User: The target is the ribosomal protein eL8/eL30/eS12/Gadd45 domain-containing protein from Lactobacillales.

Target: MIDQTQRALNLIGLSLKAGKLIMGEGLVLAALRQHKLHLVIVAADASDGTRRMLTSKSASYQTPIIEAFSKEAIDQALGRPRTILGVTDVGFAKRLIALLNTQGA

Starting nanobody, numbered sequentially: EVQLVESGGGLVQAGGSLRLSCAASGFTVSGNNMYWYRQAPGKEREWVAAILRSGSTYYADSVKGRFTISRDNSKNTVYLQMNSLKPEDTAVYYCNVQLWRGGYSIDFYWGQGTQVTVSS

Structure prediction before any mutation:
Amino acid sequence: MIDQTQRALNLIGLSLKAGKLIMGEGLVLAALRQHKLHLVIVAADASDGTRRMLTSKSASYQTPIIEAFSKEAIDQALGRPRTILGVTDVGFAKRLIALLNTQGA
Amino acid sequence: EVQLVESGGGLVQAGGSLRLSCAASGFTVSGNNMYWYRQAPGKEREWVAAILRSGSTYYADSVKGRFTISRDNSKNTVYLQMNSLKPEDTAVYYCNVQLWRGGYSIDFYWGQGTQVTVSS
């Protein structure tokens, strides 16, 4: 049975293949400042400093942020050990938010 | 209809405390990231605090250690407890949520704000 987290990881993989995913702190922050992002995802096991910094920056640029996944889960899904992801496509962002914000509907 | 209503502002002496409330309707506060911002006269609106869907809380450096954001899911309300207030905290405080609903873009919603004035 695939849970909502695994469905979101699969969608992250598709967004990367579609060229709609930016990875890593420097590139994500640059894209955030340029208002190119519709969603920031930070790994739940990223350092407290990283999570705080991204929460601050995403709020300043009024971009949604979700704490989701582990570093390991992202590495397995994307083949890259990243803790910070930025979604540039509104369609992928909406679907990811729906999957990750599900409250048991 | 999405609505955010702030309350609890007022005039307080430096060193005092206030608790702001943000009553939400049309969505659940527990399912969304909720934010407080403030805007002093002649200045840009600035972020103050966040409580994420996960329950994690984060604060701007200028308020860290003095302000606490929280939520009461049964009342669908977000709070900002402000302690050790300084004249620099004088501003209109706004509650904010960004929702993915009913549209071509991220829908964002602001309350009308509540005035906080801290006197020396």
């Amino acid at each position: 049975m695939i849970d909502q987290t695994q469905r979101a990881l699969n969608l992250i993989g598709l967004s990367l293949k579609a060229g709609k995913l930016i990875m890593g702190e420097g590139l994500v922050l640059a894209a955030l400042r340029q208002h190119k992002l519709h969603l920031v995802i930070v790994a739940a096991d990223a350092s407290d400093g990283t999570r705080r910094m991204l929460t601050s920056k995403s709020a300043s640029y009024q971009t949604p942020i979700i704490e989701a996944f582990s570093k390991e889960a992202i590495d397995q899904a994307l083949g890259r050990p990243r803790t910070i992801l930025g979604v540039t496509d509104v369609g992928f962002a909406k679907r990811l938010i729906a999957l990750l914000n599900t409250q048991g509907a | 209809e999405v609505q955010l209503v702030e309350s609890g502002g007022g005039l307080v002496q430096a060193g005092g405390s206030l608790r702001l409330s943000c009553a939400a309707s049309g969505f659940t506060v527990s399912g969304n990231n909720m934010y407080w911002y403030r805007q002093a006269p002649g200045k840009e609106r600035e972020w103050v605090a966040a409580i994420l869907r996960s329950g994690s809380t984060y604060y701007a450096d200028s308020v860290k250690g003095r302000f606490t954001i929280s939520r009461d899911n049964s009342k669908n309300t977000v709070y900002l407890q402000m302690n050790s207030l300084k004249p620099e905290d004088t501003a209109v405080y706004y509650c904010n949520v960004q929702l993915w609903r009913g549209g071509y873009s991220i829908d964002f919603y602001w309350g009308q704000g509540t005035q906080v004035t801290v006197s020396s």

Advisor: The structures and binding effects here are model predictions, so experiments might show something different.

User: The first variant changes CDR3 Trp100 to Leu and Phe108 to Gln. The tryptophan rests on target Pro64 and Ile97, while the phenylalanine grazes target Gln62. What happens?

Advisor: It ranks higher and becomes the working design. Leu100 lies against target Lys94 and Ala98, Gln108 hydrogen-bonds to the target's Gln62 backbone, and binder Ile106 gains contact with Lys94. Smaller side chains may fit better here, though neither mutation can be credited alone.

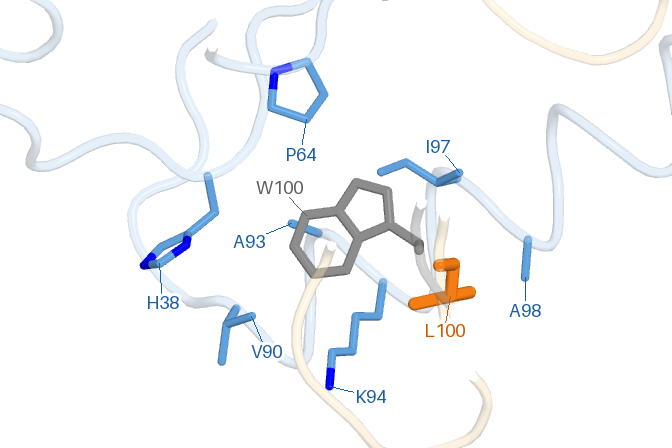
Trp100 to Leu, old side chain gray and new orange, with target residues including Pro64, Lys94, Ile97 and Ala98 in blue. Only one of the repeated predictions is pictured each time, with dashes for its possible hydrogen bonds; some don't hold up in repeat predictions, and the text doesn't count them.

User: CDR2 Arg53 touches target Asn101 and hydrogen-bonds to the backbone of target Leu100. What about Arg53 to Pro?

Advisor: This is predicted to be deleterious, so Arg53 stays. Proline loses the bond and only brushes Asn101, although binder Gly31 gains a backbone hydrogen bond to that residue. The rigid ring may strain the loop.

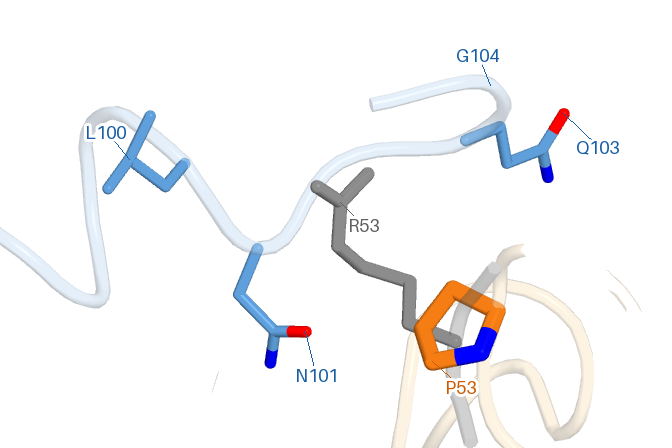
Arg53 to Pro, with target Leu100 and Asn101.

User: Binder Leu100 contacts target Lys94 and Ala98, and Gln108 bonds to target Gln62. How do Leu100 to Phe and Gln108 to Trp fare together?

Advisor: The pair ranks lower and is dropped. Phe100 meets target Lys94 and Ile97, Trp108 leans on Gln62 without the hydrogen bond, and binder Ile106 loses contact with Lys94 and Ile97. The added bulk may disturb how CDR3 settles.

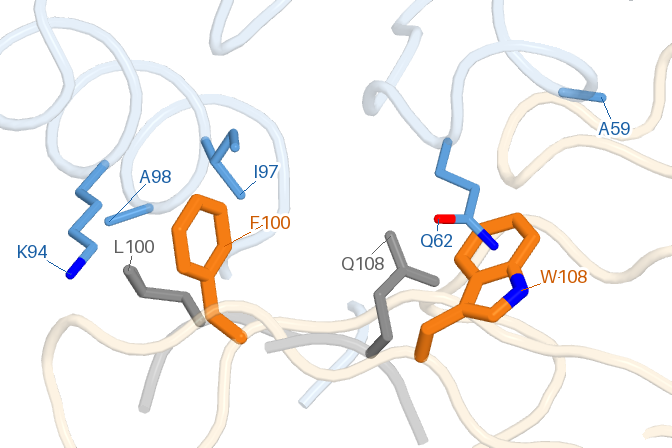
Leu100 to Phe and Gln108 to Trp, with target Gln62, Lys94 and Ile97.

User: And Ser56 to Asn in CDR2, where the serine hydrogen-bonds to target Glu67?

Advisor: The variant ranks better and is carried forward. Asn56 keeps the bond, while binder Leu100 loses contact with target Ala98. The amide may reach the carboxylate more comfortably, but the contacts don't clearly explain the gain.

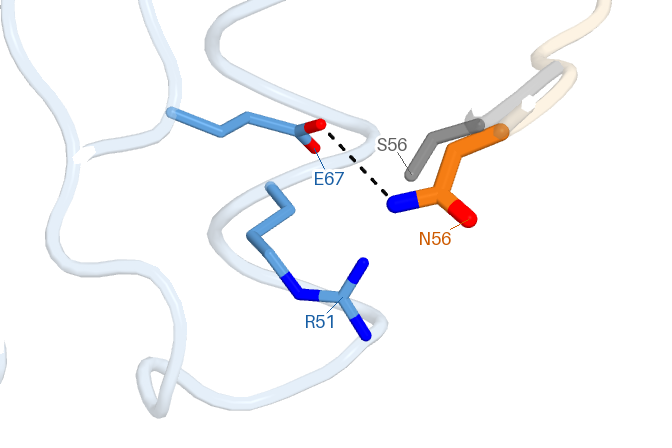
Ser56 to Asn, with target Arg51 and Glu67.

User: CDR2 Tyr58 lies against target Arg51, Arg52, Thr55 and Glu67, hydrogen-bonding to Arg51 and Glu67. What does Tyr58 to Met do?

Advisor: It ranks far lower, so the tyrosine remains. No reliable binding arrangement emerges, leaving the new contacts unknown. Methionine probably cannot replace a broad ring tipped with a hydrogen-bonding hydroxyl.

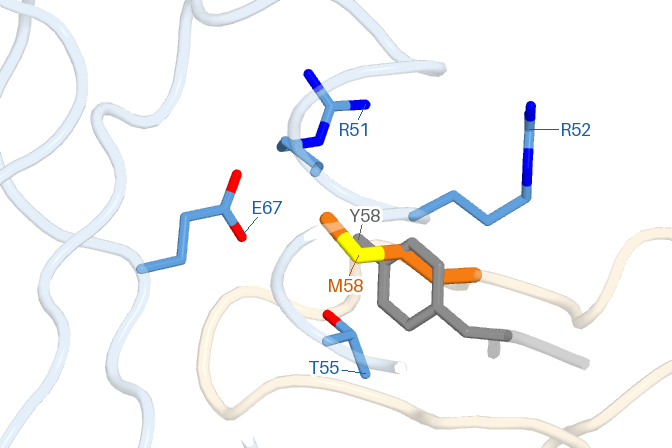
Tyr58 to Met, with target Arg51, Arg52, Thr55 and Glu67.

User: CDR2 Ser54 also hydrogen-bonds to target Glu67. What follows from Ser54 to Arg?

Advisor: A much weaker binder is expected, and the mutation is discarded. Arginine only skims target Ala44 and Glu67. Despite its complementary charge, it seems too long to recreate serine's close bond.

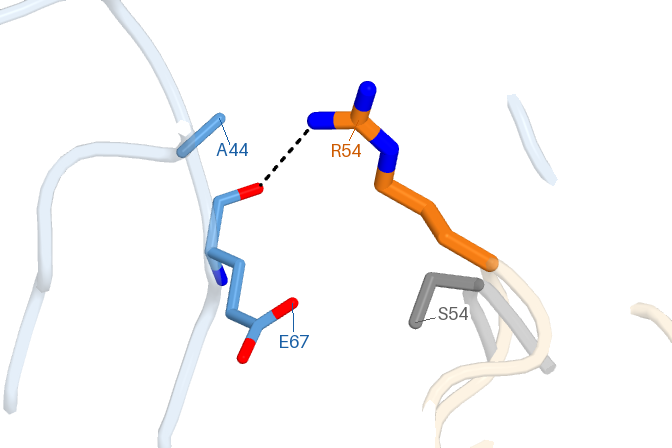
Ser54 to Arg, with target Ala44 and Glu67.

User: How about Tyr59 to Asp? This CDR2 tyrosine has no lasting contact with the target.

Advisor: The mutation is predicted to be beneficial and joins the working design. Asp59 forms a salt bridge and a backbone hydrogen bond with target Arg52. Binder Lys64 now also touches Arg52, while binder Tyr104 loses its packing against target Lys94. Pairing an acid with the arginine likely explains the gain.

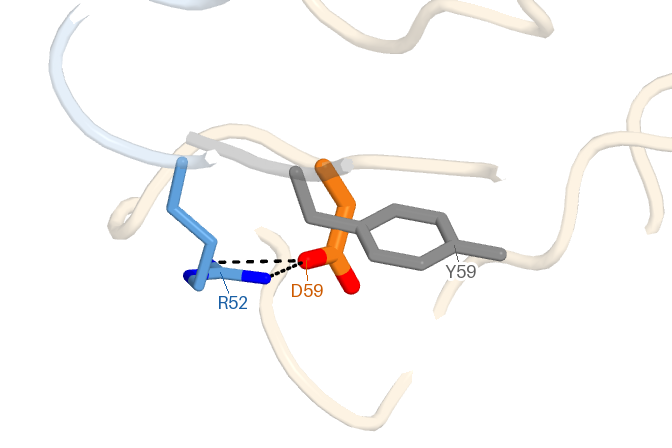
Tyr59 to Asp, with target Arg52.

User: CDR3 Tyr104 now only brushes target Val90 and Lys94. What about Tyr104 to Asn?

Advisor: It ranks about the same, leaving the working design unchanged. Asparagine just grazes Lys94, suggesting the ring contributes little.

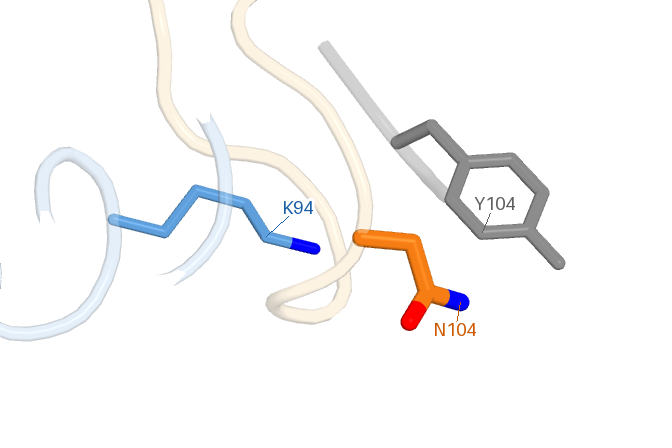
Tyr104 to Asn near target Lys94, with the old binder overlaid on the new pose.

User: CDR1 Gly31 lightly touches target Asn101, and CDR2 Arg53 rests against it. What of Gly31 to Gln with Arg53 to Ser?

Advisor: Together they are predicted to be neutral and are not kept. Both new residues make only glancing contact with Asn101. Arginine appears replaceable here, which suggests the earlier penalty comes from proline itself.

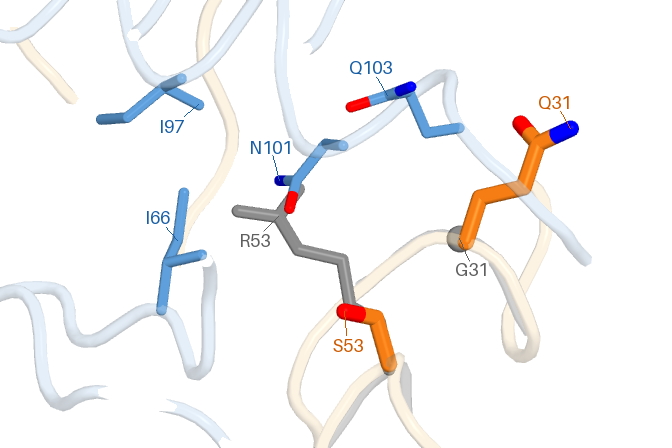
Gly31 to Gln and Arg53 to Ser, with target Ile66, Ile97, Asn101 and Gln103.

User: CDR1 Asn33 hydrogen-bonds to the backbone of target Ile65. How does Asn33 to Leu rank?

Advisor: Far worse, so Asn33 stays. The variant cannot be placed on the target with confidence. Leucine is similar in size but has a nonpolar side chain, so it may leave that backbone group without a partner.

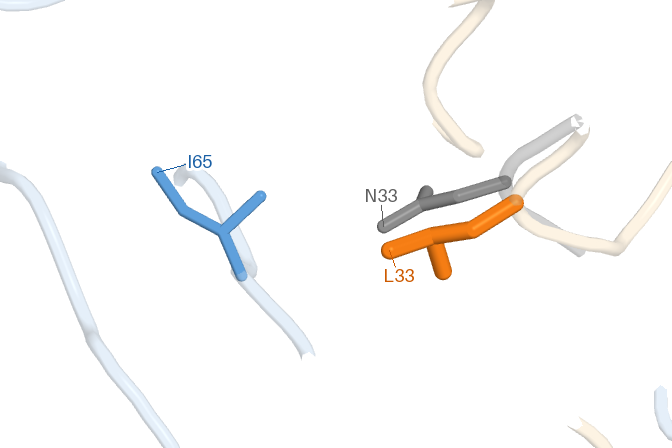
Asn33 to Leu, with target Ile65.

User: In CDR3, the Gly103 backbone hydrogen-bonds to target Lys94. What happens with Gly103 to Asp?

Advisor: The ranking hardly moves, and glycine is retained. The bond disappears, and aspartate skims Lys94 without forming a salt bridge. That hydrogen bond appears dispensable.

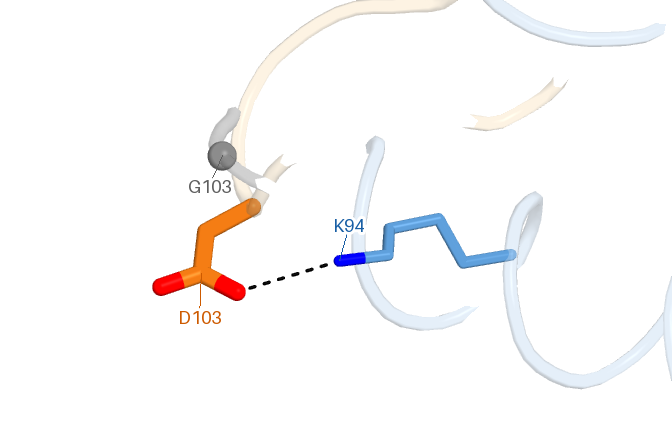
Gly103 to Asp, with target Lys94.

User: Binder Asn56 both touches and hydrogen-bonds to target Glu67. What about Asn56 to Asp?

Advisor: This variant is expected to be a far weaker binder and is set aside. Aspartate replaces a hydrogen-bond donor with a negative charge beside Glu67. Serine and asparagine can both donate, so repulsion and the lost bond are the likely causes.

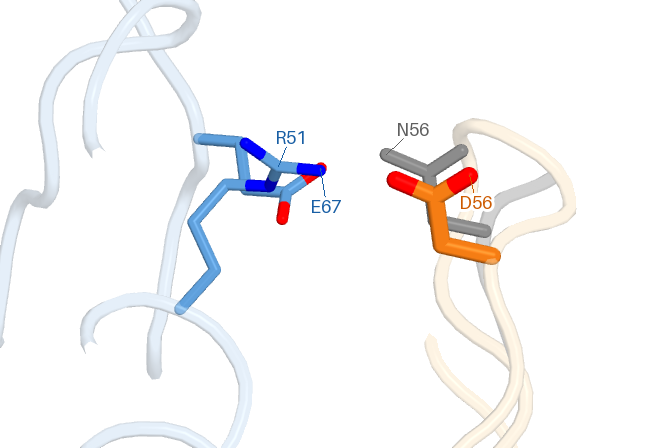
Asn56 to Asp, with target Arg51 and Glu67.

User: Suppose Gly26 to Phe accompanies Gln108 to Thr. CDR1 Gly26 has no stable target contact, while CDR3 Gln108 bonds to the target's Gln62 backbone.

Advisor: The combination ranks roughly level with the working design, which stands. Neither new residue holds a target contact, and binder Gly103 loses its bond to target Lys94. Gln108's bond therefore seems nonessential, unless the mutations offset each other.

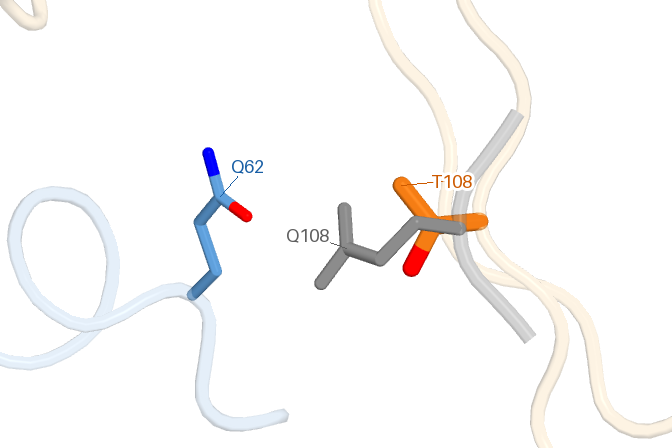
Gln108 to Thr, with target Gln62.

User: CDR3 Arg101 grazes target Lys94. What is the prediction for Arg101 to Leu?

Advisor: It is predicted to be neutral and is not adopted. Leucine finds no consistent partner, so this position probably lies at the interface's edge.

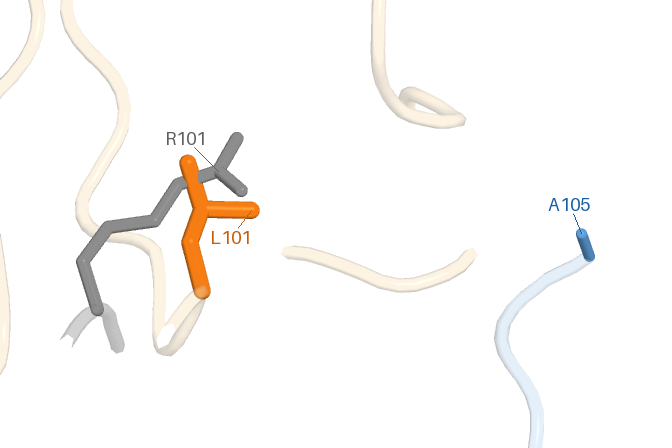
Arg101 to Leu, with target Ala105.

User: And Gly26 to Val alone, at that CDR1 position with no persistent target contact?

Advisor: The rank is essentially unchanged, so Gly26 remains. Valine doesn't engage the target either, presumably because it is too far away.

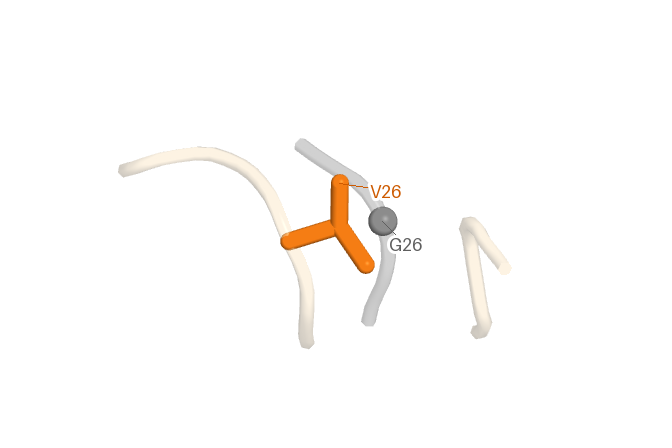
Gly26 to Val, with no target residue near enough to draw.

User: What about Tyr104 to Ile with Ser105 to Asp? Both original CDR3 residues brush target Lys94, and the tyrosine also skims target Val90.

Advisor: The pair ranks about equally and is not carried forward. Ile104 hydrogen-bonds to Lys94 through its backbone, while Asp105 scarcely reaches it. Polar contacts with this flexible lysine may be worth little.

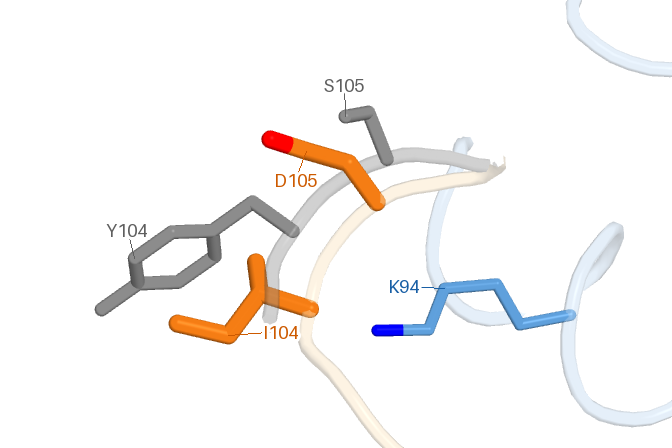
Tyr104 to Ile and Ser105 to Asp near target Lys94, with the old binder overlaid on the new pose.

User: Which design is best overall, and what does this target want?

Advisor: The best carries Ser56 to Asn, Tyr59 to Asp, Trp100 to Leu and Phe108 to Gln. It ranks far higher than the start and has a confidently predicted interface.

Final design: EVQLVESGGGLVQAGGSLRLSCAASGFTVSGNNMYWYRQAPGKEREWVAAILRSGNTYDADSVKGRFTISRDNSKNTVYLQMNSLKPEDTAVYYCNVQLLRGGYSIDQYWGQGTQVTVSS

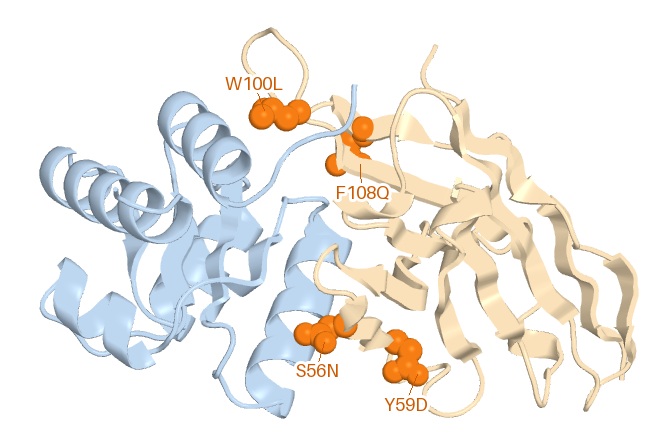
The final complex, target pale blue and binder pale orange, with side chains that differ from the start as orange spheres.

The predictions favor hydrogen-bond donors around target Glu67: a small serine at binder position 54, asparagine at 56 and tyrosine at 58. They also favor binder Asn33 against the target's Ile65 backbone and an acid at binder position 59 beside target Arg52. Binder Tyr35, Tyr37 and Trp47 cover target Ala59, though no variant tests them. In CDR3, Leu100 with Gln108 is preferred over either aromatic pair, while the mutations tried at binder positions 26, 101 and 103 to 105 matter little.

The predictions argue against proline at binder position 53, a long arginine at 54, an acid at 56, and nonpolar replacements that remove the hydrogen bonds at 33 or 58.